Side-chain changes in a minibinder for SecB

The target was the protein-export chaperone SecB from Micavibrio aeruginosavorus.

Target sequence: MTDASTQSAPLDVRPMPLTIHAQYVKDVSFENPNAPHSLRPSADKPEIKVNVNMELNGLPENPGSPQMYEVSLRLRCASKRGDTTLFVAEIEYAAAVSAGEGVAQETMHPLMLIEVPRLIFPFARQILGDLTQQAGYPPLLIGPIDFQQLYIQRFAPDLQQKADEMARA

Starting binder sequence: GYEEDEDDDKDEDEKKKKKKIKELLKILIILEKLLIKLEKLMKKNGDGEDAKEAKELYREAKVIVKIVIRRLRRLMAQ

Modelled complex:
């Protein structure tokens, strides 16, 4: 029983292996190319396409401080009705983070690119919702994103490419 | 009706899960081939800098393999 297991066993609370030092917008763009006509009520539901990209960059070292990284989450949303574009919105939202002690070097990349995007995505999603509402559309609400799956699909080929380059050298 | 809505949601969720599993299996095959390639590179290059880089990539690839296997187990248990 879930309650009994939680209450009867020691709570397995591990310290978060990440510290988020700052969150910020790096870039925002919005296009509303067919307004005001595209704002007209329509029985045809718009089709929304979402593209998600994540990046990890090391930040300059500061003596006496842990190594810090910038994790960037880029969301691009395009809404269309038939051949007519309603809007195109893009946000690059980022966090400055550091890893806790004991995080193995080889686990840094997936830790940073799975867990950090998961944590900051709701903020980026809210900004996109606000932008679309101000643009005259119903606020866009992007559904949950499976960042673990996305990481695996995006970054396993990168390792293969690195190995291929190494074999040529 | 309501039953149709539940059936539609359930079918869509199962379709997404099967797609995720298929994609993970393809990636696992790629990673297994990659590990074999990296083992060969480590043997070919001995103790040089290229062998060190190959060992680092090997460790990174093994971490991703563990993530893929844990993800597959979770999806199959649902």
């Amino acid at each position: 029983m879930t309650d009994a297991s939680t209450q009867s066993a020691p709570l397995d609370v591990r310290p978060m292996p990440l510290t988020i030092h700052a969150q910020y917008v790096k870039d925002v763009s919005f296009e509303n190319p067919n307004a005001p006509h595209s704002l007209r009520p329509s029985a045809d539901k718009p089709e929304i396409k979402v593209n998600v990209n994540m990046e990890l960059n090391g930040l300059p070292e500061n003596p006496g401080s842990p190594q810090m990284y910038e994790v960037s989450l880029r969301l691009r949303c395009a809404s269309k009705r038939g051949d007519t574009t309603l809007f195109v919105a893009e946000i690059e939202y980022a966090a400055a983070v550091s890893a806790g002690e004991g995080v193995a070097q080889e686990t840094m990349h997936p830790l940073m690119l799975i867990e950090v995007p998961r944590l900051i995505f709701p903020f980026a999603r809210q900004i996109l919702g606000d932008l679309t509402q101000q643009a005259g559309y119903p606020p866009l609400l992007i559904g949950p994103i499976d960042f673990q799956q996305l990481y695996i699909q995006r970054f396993a080929p990168d390792l293969q490419q690195k190995a291929d380059e190494m074999a040529r050298a | 009706g309501y039953e149709e809505d539940e059936d539609d949601d359930k079918d869509e969720d199962e379709k997404k899960k099967k797609k995720k599993i298929k994609e993970l299996l393809k990636i696992l095959i790629i990673l297994e081939k990659l590990l074999i390639k990296l083992e060969k590179l480590m043997k070919k290059n001995g103790d040089g800098e290229d062998a060190k880089e190959a060992k680092e990539l090997y460790r990174e690839a093994k971490v991703i393999v563990k993530i893929v296997i844990r993800r597959l187990r979770r999806l199959m248990a649902q």

All structures and binding effects described here were predicted by computation, and none was measured.

The first variant, I27V in the binder's first helix, had an essentially neutral predicted effect. The starting design could not be placed reliably on SecB, so isoleucine had no known contacts for comparison. Valine, one carbon smaller, lay against target I152, but this brought no overall advantage, and the starting design remained the baseline.

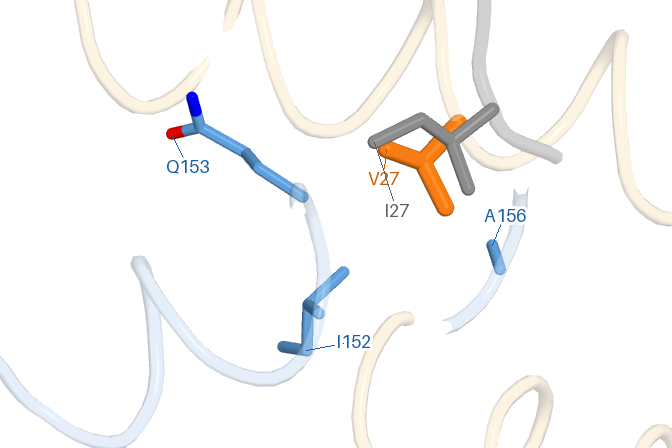
I27V near target I152, Q153 and A156, with the old side chain gray, the new one orange and target residues blue. Only one of the repeated predictions is pictured each time, with dashes for its possible hydrogen bonds; the description keeps to bonds found in a majority of the models.

R59K, in the second helix, also made little predicted difference. It exchanged one long, positively charged side chain for another, and neither design settled into a dependable binding position. The baseline kept arginine.

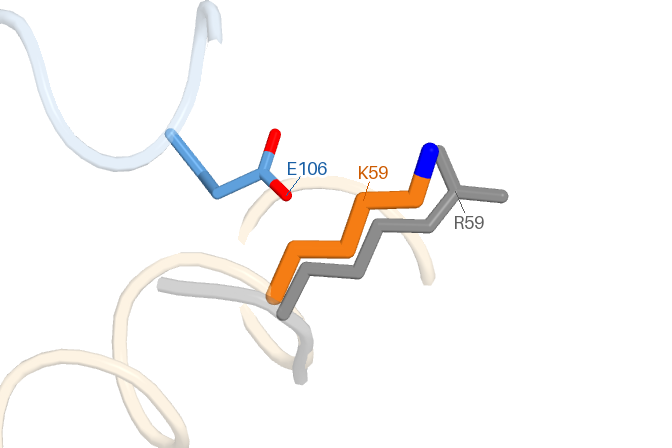
R59K, shown with target E106.

For V68N, in the same helix, the predicted effect was negative. With neither design reliably placed, contacts could not explain why. Asparagine is more polar than valine and generally a poor helix former, and either property may have mattered. The change was dropped.

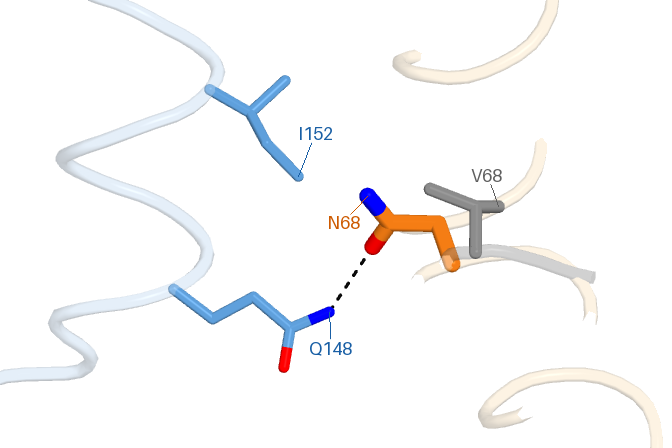
V68N with target Q148 and I152, the old binder laid onto the new pose.

Changing R71 in the second helix to glutamine, R71Q, had a large positive predicted effect. Where the arginine design had lacked a clear placement, Q71 formed hydrogen bonds to target D146, Q148 and Q149 and rested against Q148 and I152. Glutamine is shorter than arginine, and its neutral amide can both donate and accept hydrogen bonds, which probably suited this cluster of acid and amide groups. This variant became the baseline.

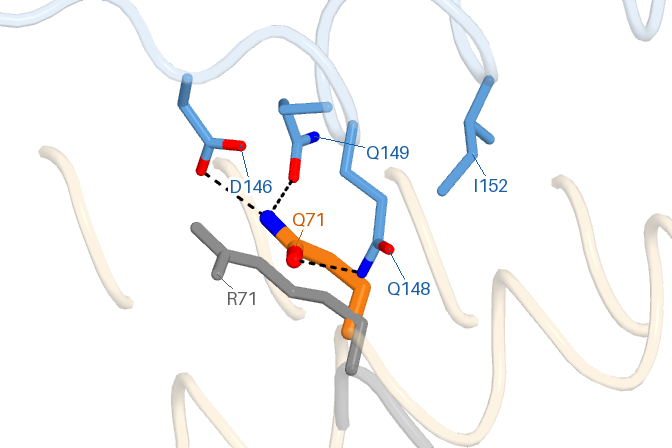
R71Q among target D146, Q148, Q149 and I152.

The predicted effect of V63Q, also in the second helix, was strongly negative. Valine had nestled against target E106 and T107, whereas the glutamine variant had no well-defined position on SecB. Even polar residues offer carbon surfaces, and a compact nonpolar side chain may have fitted these better than a longer amide. V63 stayed.

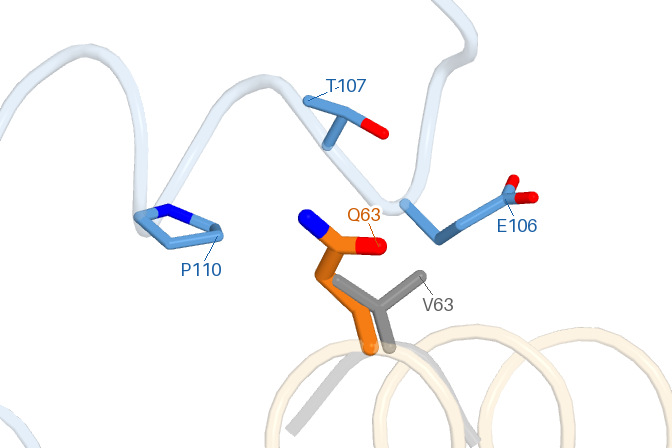
V63Q beside target E106, T107 and P110.

R74L, near the end of the second helix, produced a large negative predicted effect. Arginine had only grazed target Q148, yet with leucine the complex could no longer be modelled with confidence. So slight a contact did not explain the loss, although charge or polarity may have been useful here. Arginine was retained.

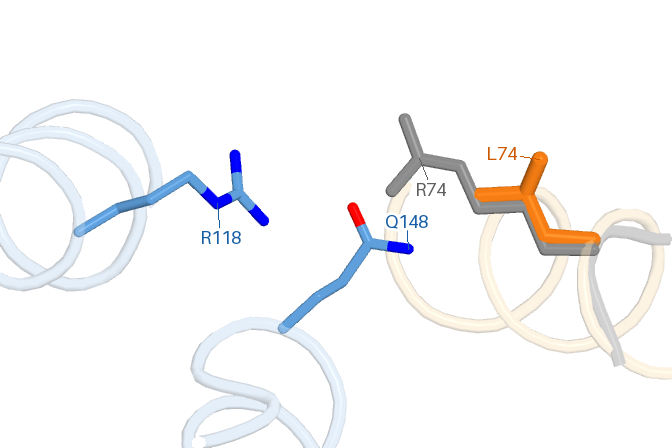
R74L with target R118 and Q148, the variant laid onto the earlier design's pose.

With K20N, in the first helix, the predicted effect was positive. Lysine had leaned on target Q149. Asparagine preserved that contact and added a hydrogen bond to target Q153, suggesting that a short amide suited this glutamine-rich surface. The gain came despite the loss of contacts between binder L34 and target Q160 and between binder L57 and target M166. N20 joined Q71 in the baseline.

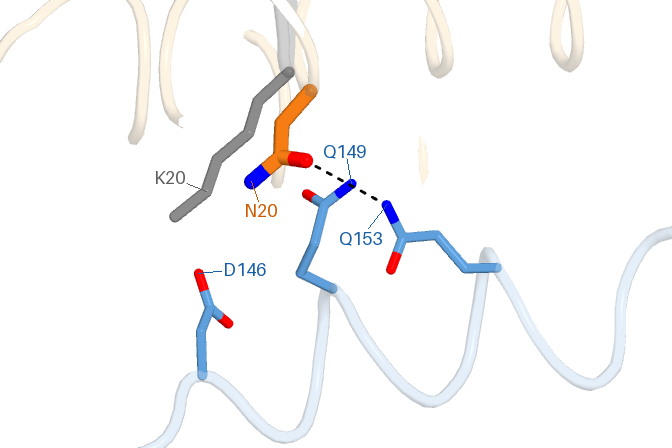
K20N near target D146, Q149 and Q153.

V68T, in the second helix, was about neutral in its predicted effect. Threonine sat against target I152 as valine had, and binder I27 picked up a contact with target Q153. Threonine shares valine's branched shape, whereas the asparagine tried on the starting design does not, so shape may have counted for more than strict hydrophobicity. The baseline kept valine.

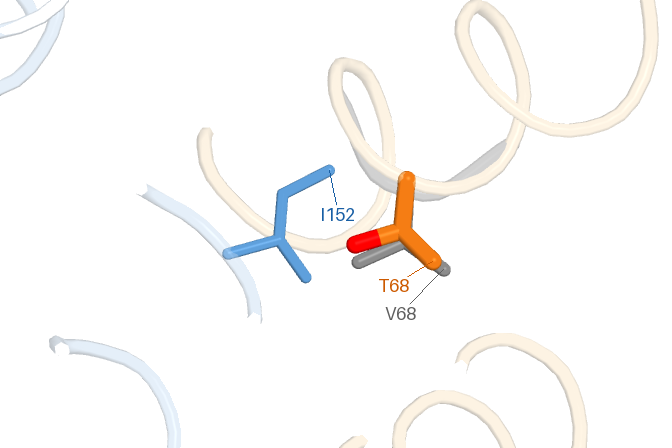
V68T next to target I152.

Near the binder's amino terminus, Y2I had no appreciable predicted effect. Neither tyrosine nor isoleucine made lasting contact with SecB. Binder L57 regained its contact with target M166, without overall benefit, and the change was not adopted.

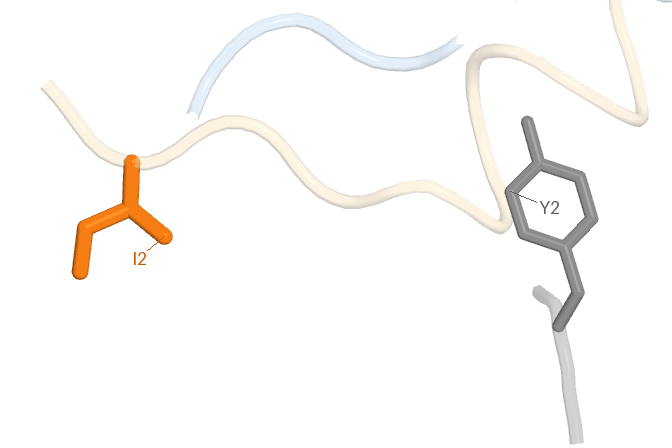
Y2I, with the old binder laid onto the new pose and no target residue close enough to draw.

Q71K, in the second helix, had a strongly negative predicted effect. Glutamine had been hydrogen bonded to target D146, Q148 and Q149 while lying against Q148, Q149 and I152. With lysine, the binder lost its defined placement. Lysine, like the original arginine, is long, positively charged and unable to accept hydrogen bonds through its side chain. The site therefore seemed to prefer an amide despite the nearby aspartate, and Q71 stayed.

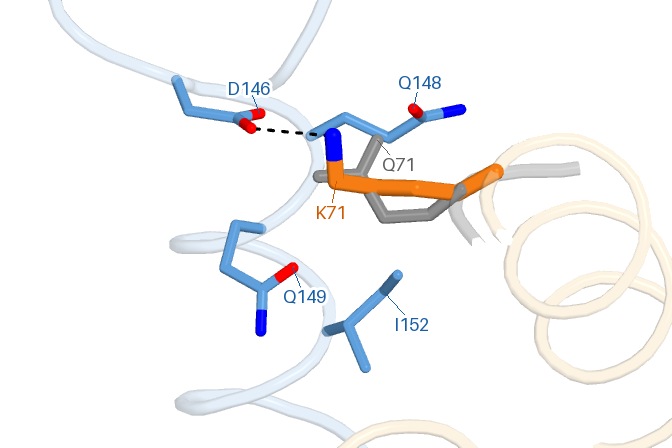
Q71K among target D146, Q148, Q149 and I152.

At the neighboring position, R70M gave a negative predicted effect. Arginine had donated a hydrogen bond to target Q148, which methionine merely brushed, and binder E60 also lost contact with target E106. Methionine is long and flexible but lacks arginine's donor groups, a likely reason for the decline. The change was set aside.

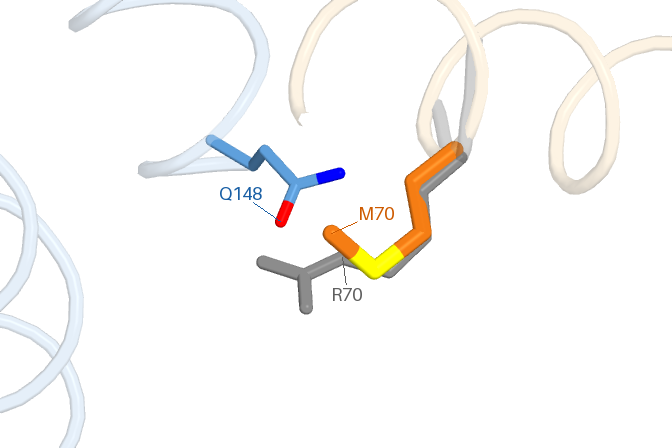
R70M beside target Q148.

The predicted effect of I30M, in the first helix, was positive. Isoleucine had contacted target Q160, while methionine reached both Q160 and A156. Binder L34 also recovered its contact with Q160. The longer, unbranched side chain probably adapted better to the surface of this target helix. M30 was carried into the baseline.

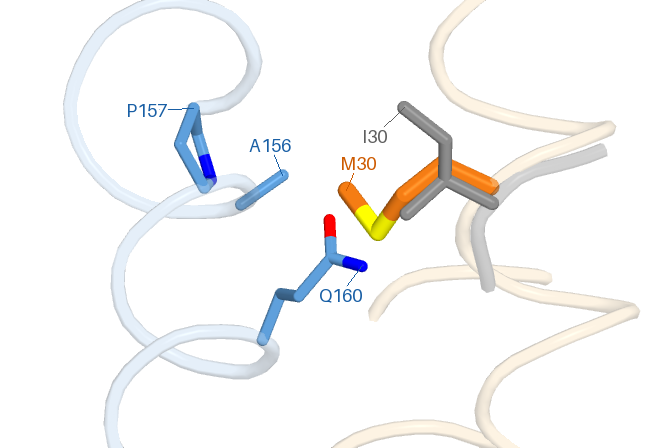
I30M near target A156, P157 and Q160.

Tried on this updated baseline, Y2I was again neutral in its predicted effect. Position 2 stayed clear of the interface with either side chain. A hydrogen bond from binder E23 to target Q153 disappeared at no evident cost, and tyrosine was kept.

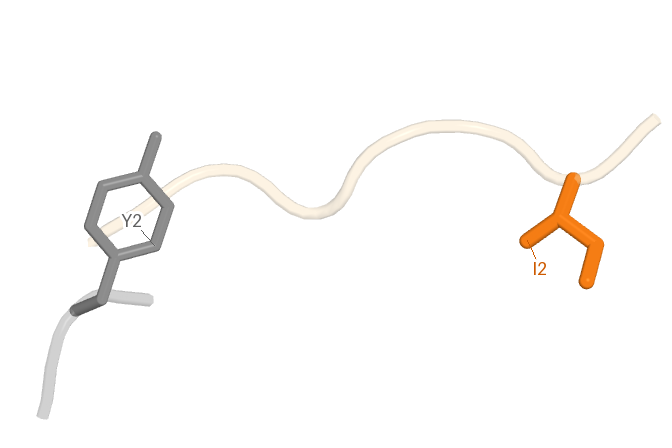
Y2I, with the old binder laid onto the new pose and no target residue within drawing range.

A54R, in the second helix, had a large negative predicted effect. Alanine had made only glancing contact with target M166, and the arginine variant could not be positioned reliably. A bulky, charged side chain may have crowded that nonpolar neighbor or disturbed the binder's own packing. Alanine remained.

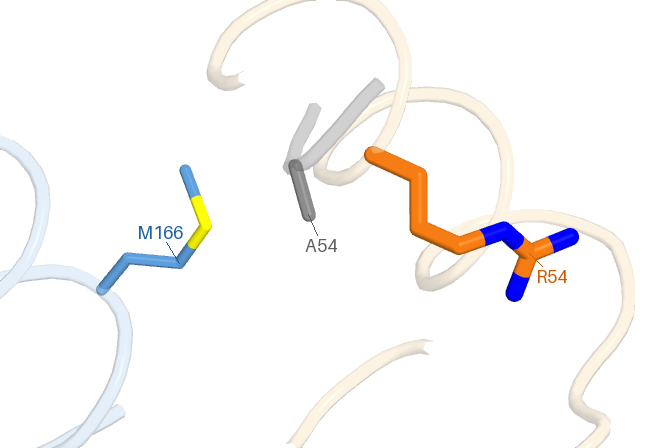
A54R with target M166, the variant laid onto the earlier design's pose.

For I27N, in the first helix, the predicted effect was sharply negative. Isoleucine had pressed against target I152, but asparagine left the binder without a dependable placement. Since valine had been tolerated here in the starting design, polarity or the loss of a branched shape seemed a likelier cause than smaller size. The baseline was unchanged.

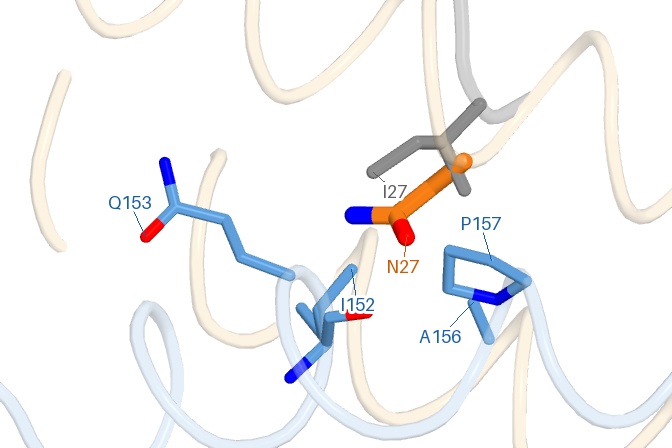
I27N with target I152, Q153, A156 and P157, the variant laid onto the earlier design's pose.

The best design overall combined R71Q, K20N and I30M. Its predicted binding was far better than that of the start, and its interface was modelled with confidence.

Final binder sequence: GYEEDEDDDKDEDEKKKKKNIKELLKILIMLEKLLIKLEKLMKKNGDGEDAKEAKELYREAKVIVKIVIRQLRRLMAQ

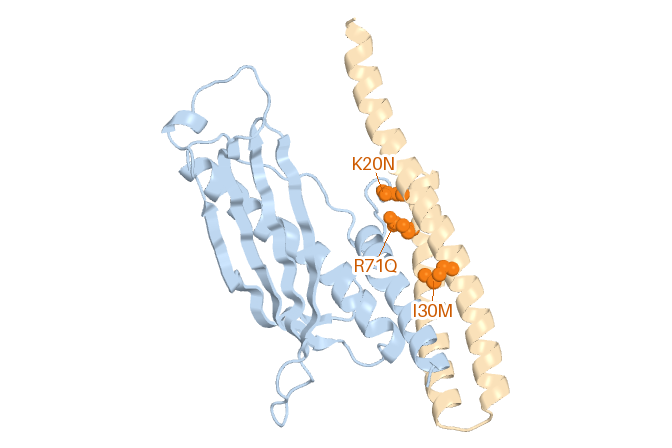
The whole final complex, with the target pale blue, the binder pale orange and the side chains that differ from the start as orange spheres.

The predictions favored a nonpolar center on target I152, covered by binder L24, I27, I67 and V68. Binder I67 also reached target P110, I114 and Q148, binder I64 met target Y151 and L159, and the compact binder V63 fitted against target E106 and T107. Farther along, a flexible methionine was preferred to isoleucine at binder position 30, facing target A156 and Q160, while binder L34 and L57 covered parts of the target stretch from L159 to A163.

Beside this center, the predictions favored polar partners for target D146, Q148, Q149 and Q153. Chief among them was glutamine at binder position 71, supported by R70 hydrogen bonding to target Q148 and R74 forming a salt bridge with target D146. Asparagine was preferred to lysine at binder position 20, although in the final model it only rested against target Q149, with binder E23 supplying the hydrogen bond to Q153. Binder K37 paired with target D164 at the other end of the interface.

The predictions argued against lysine or arginine at binder position 71, the amides tried at 27, 63 and 68, nonpolar replacements for R70 and R74, and a bulky, charged residue at 54. Overall, they favored close-fitting nonpolar side chains against the SecB helices, with well-placed amides and arginines along the polar edge.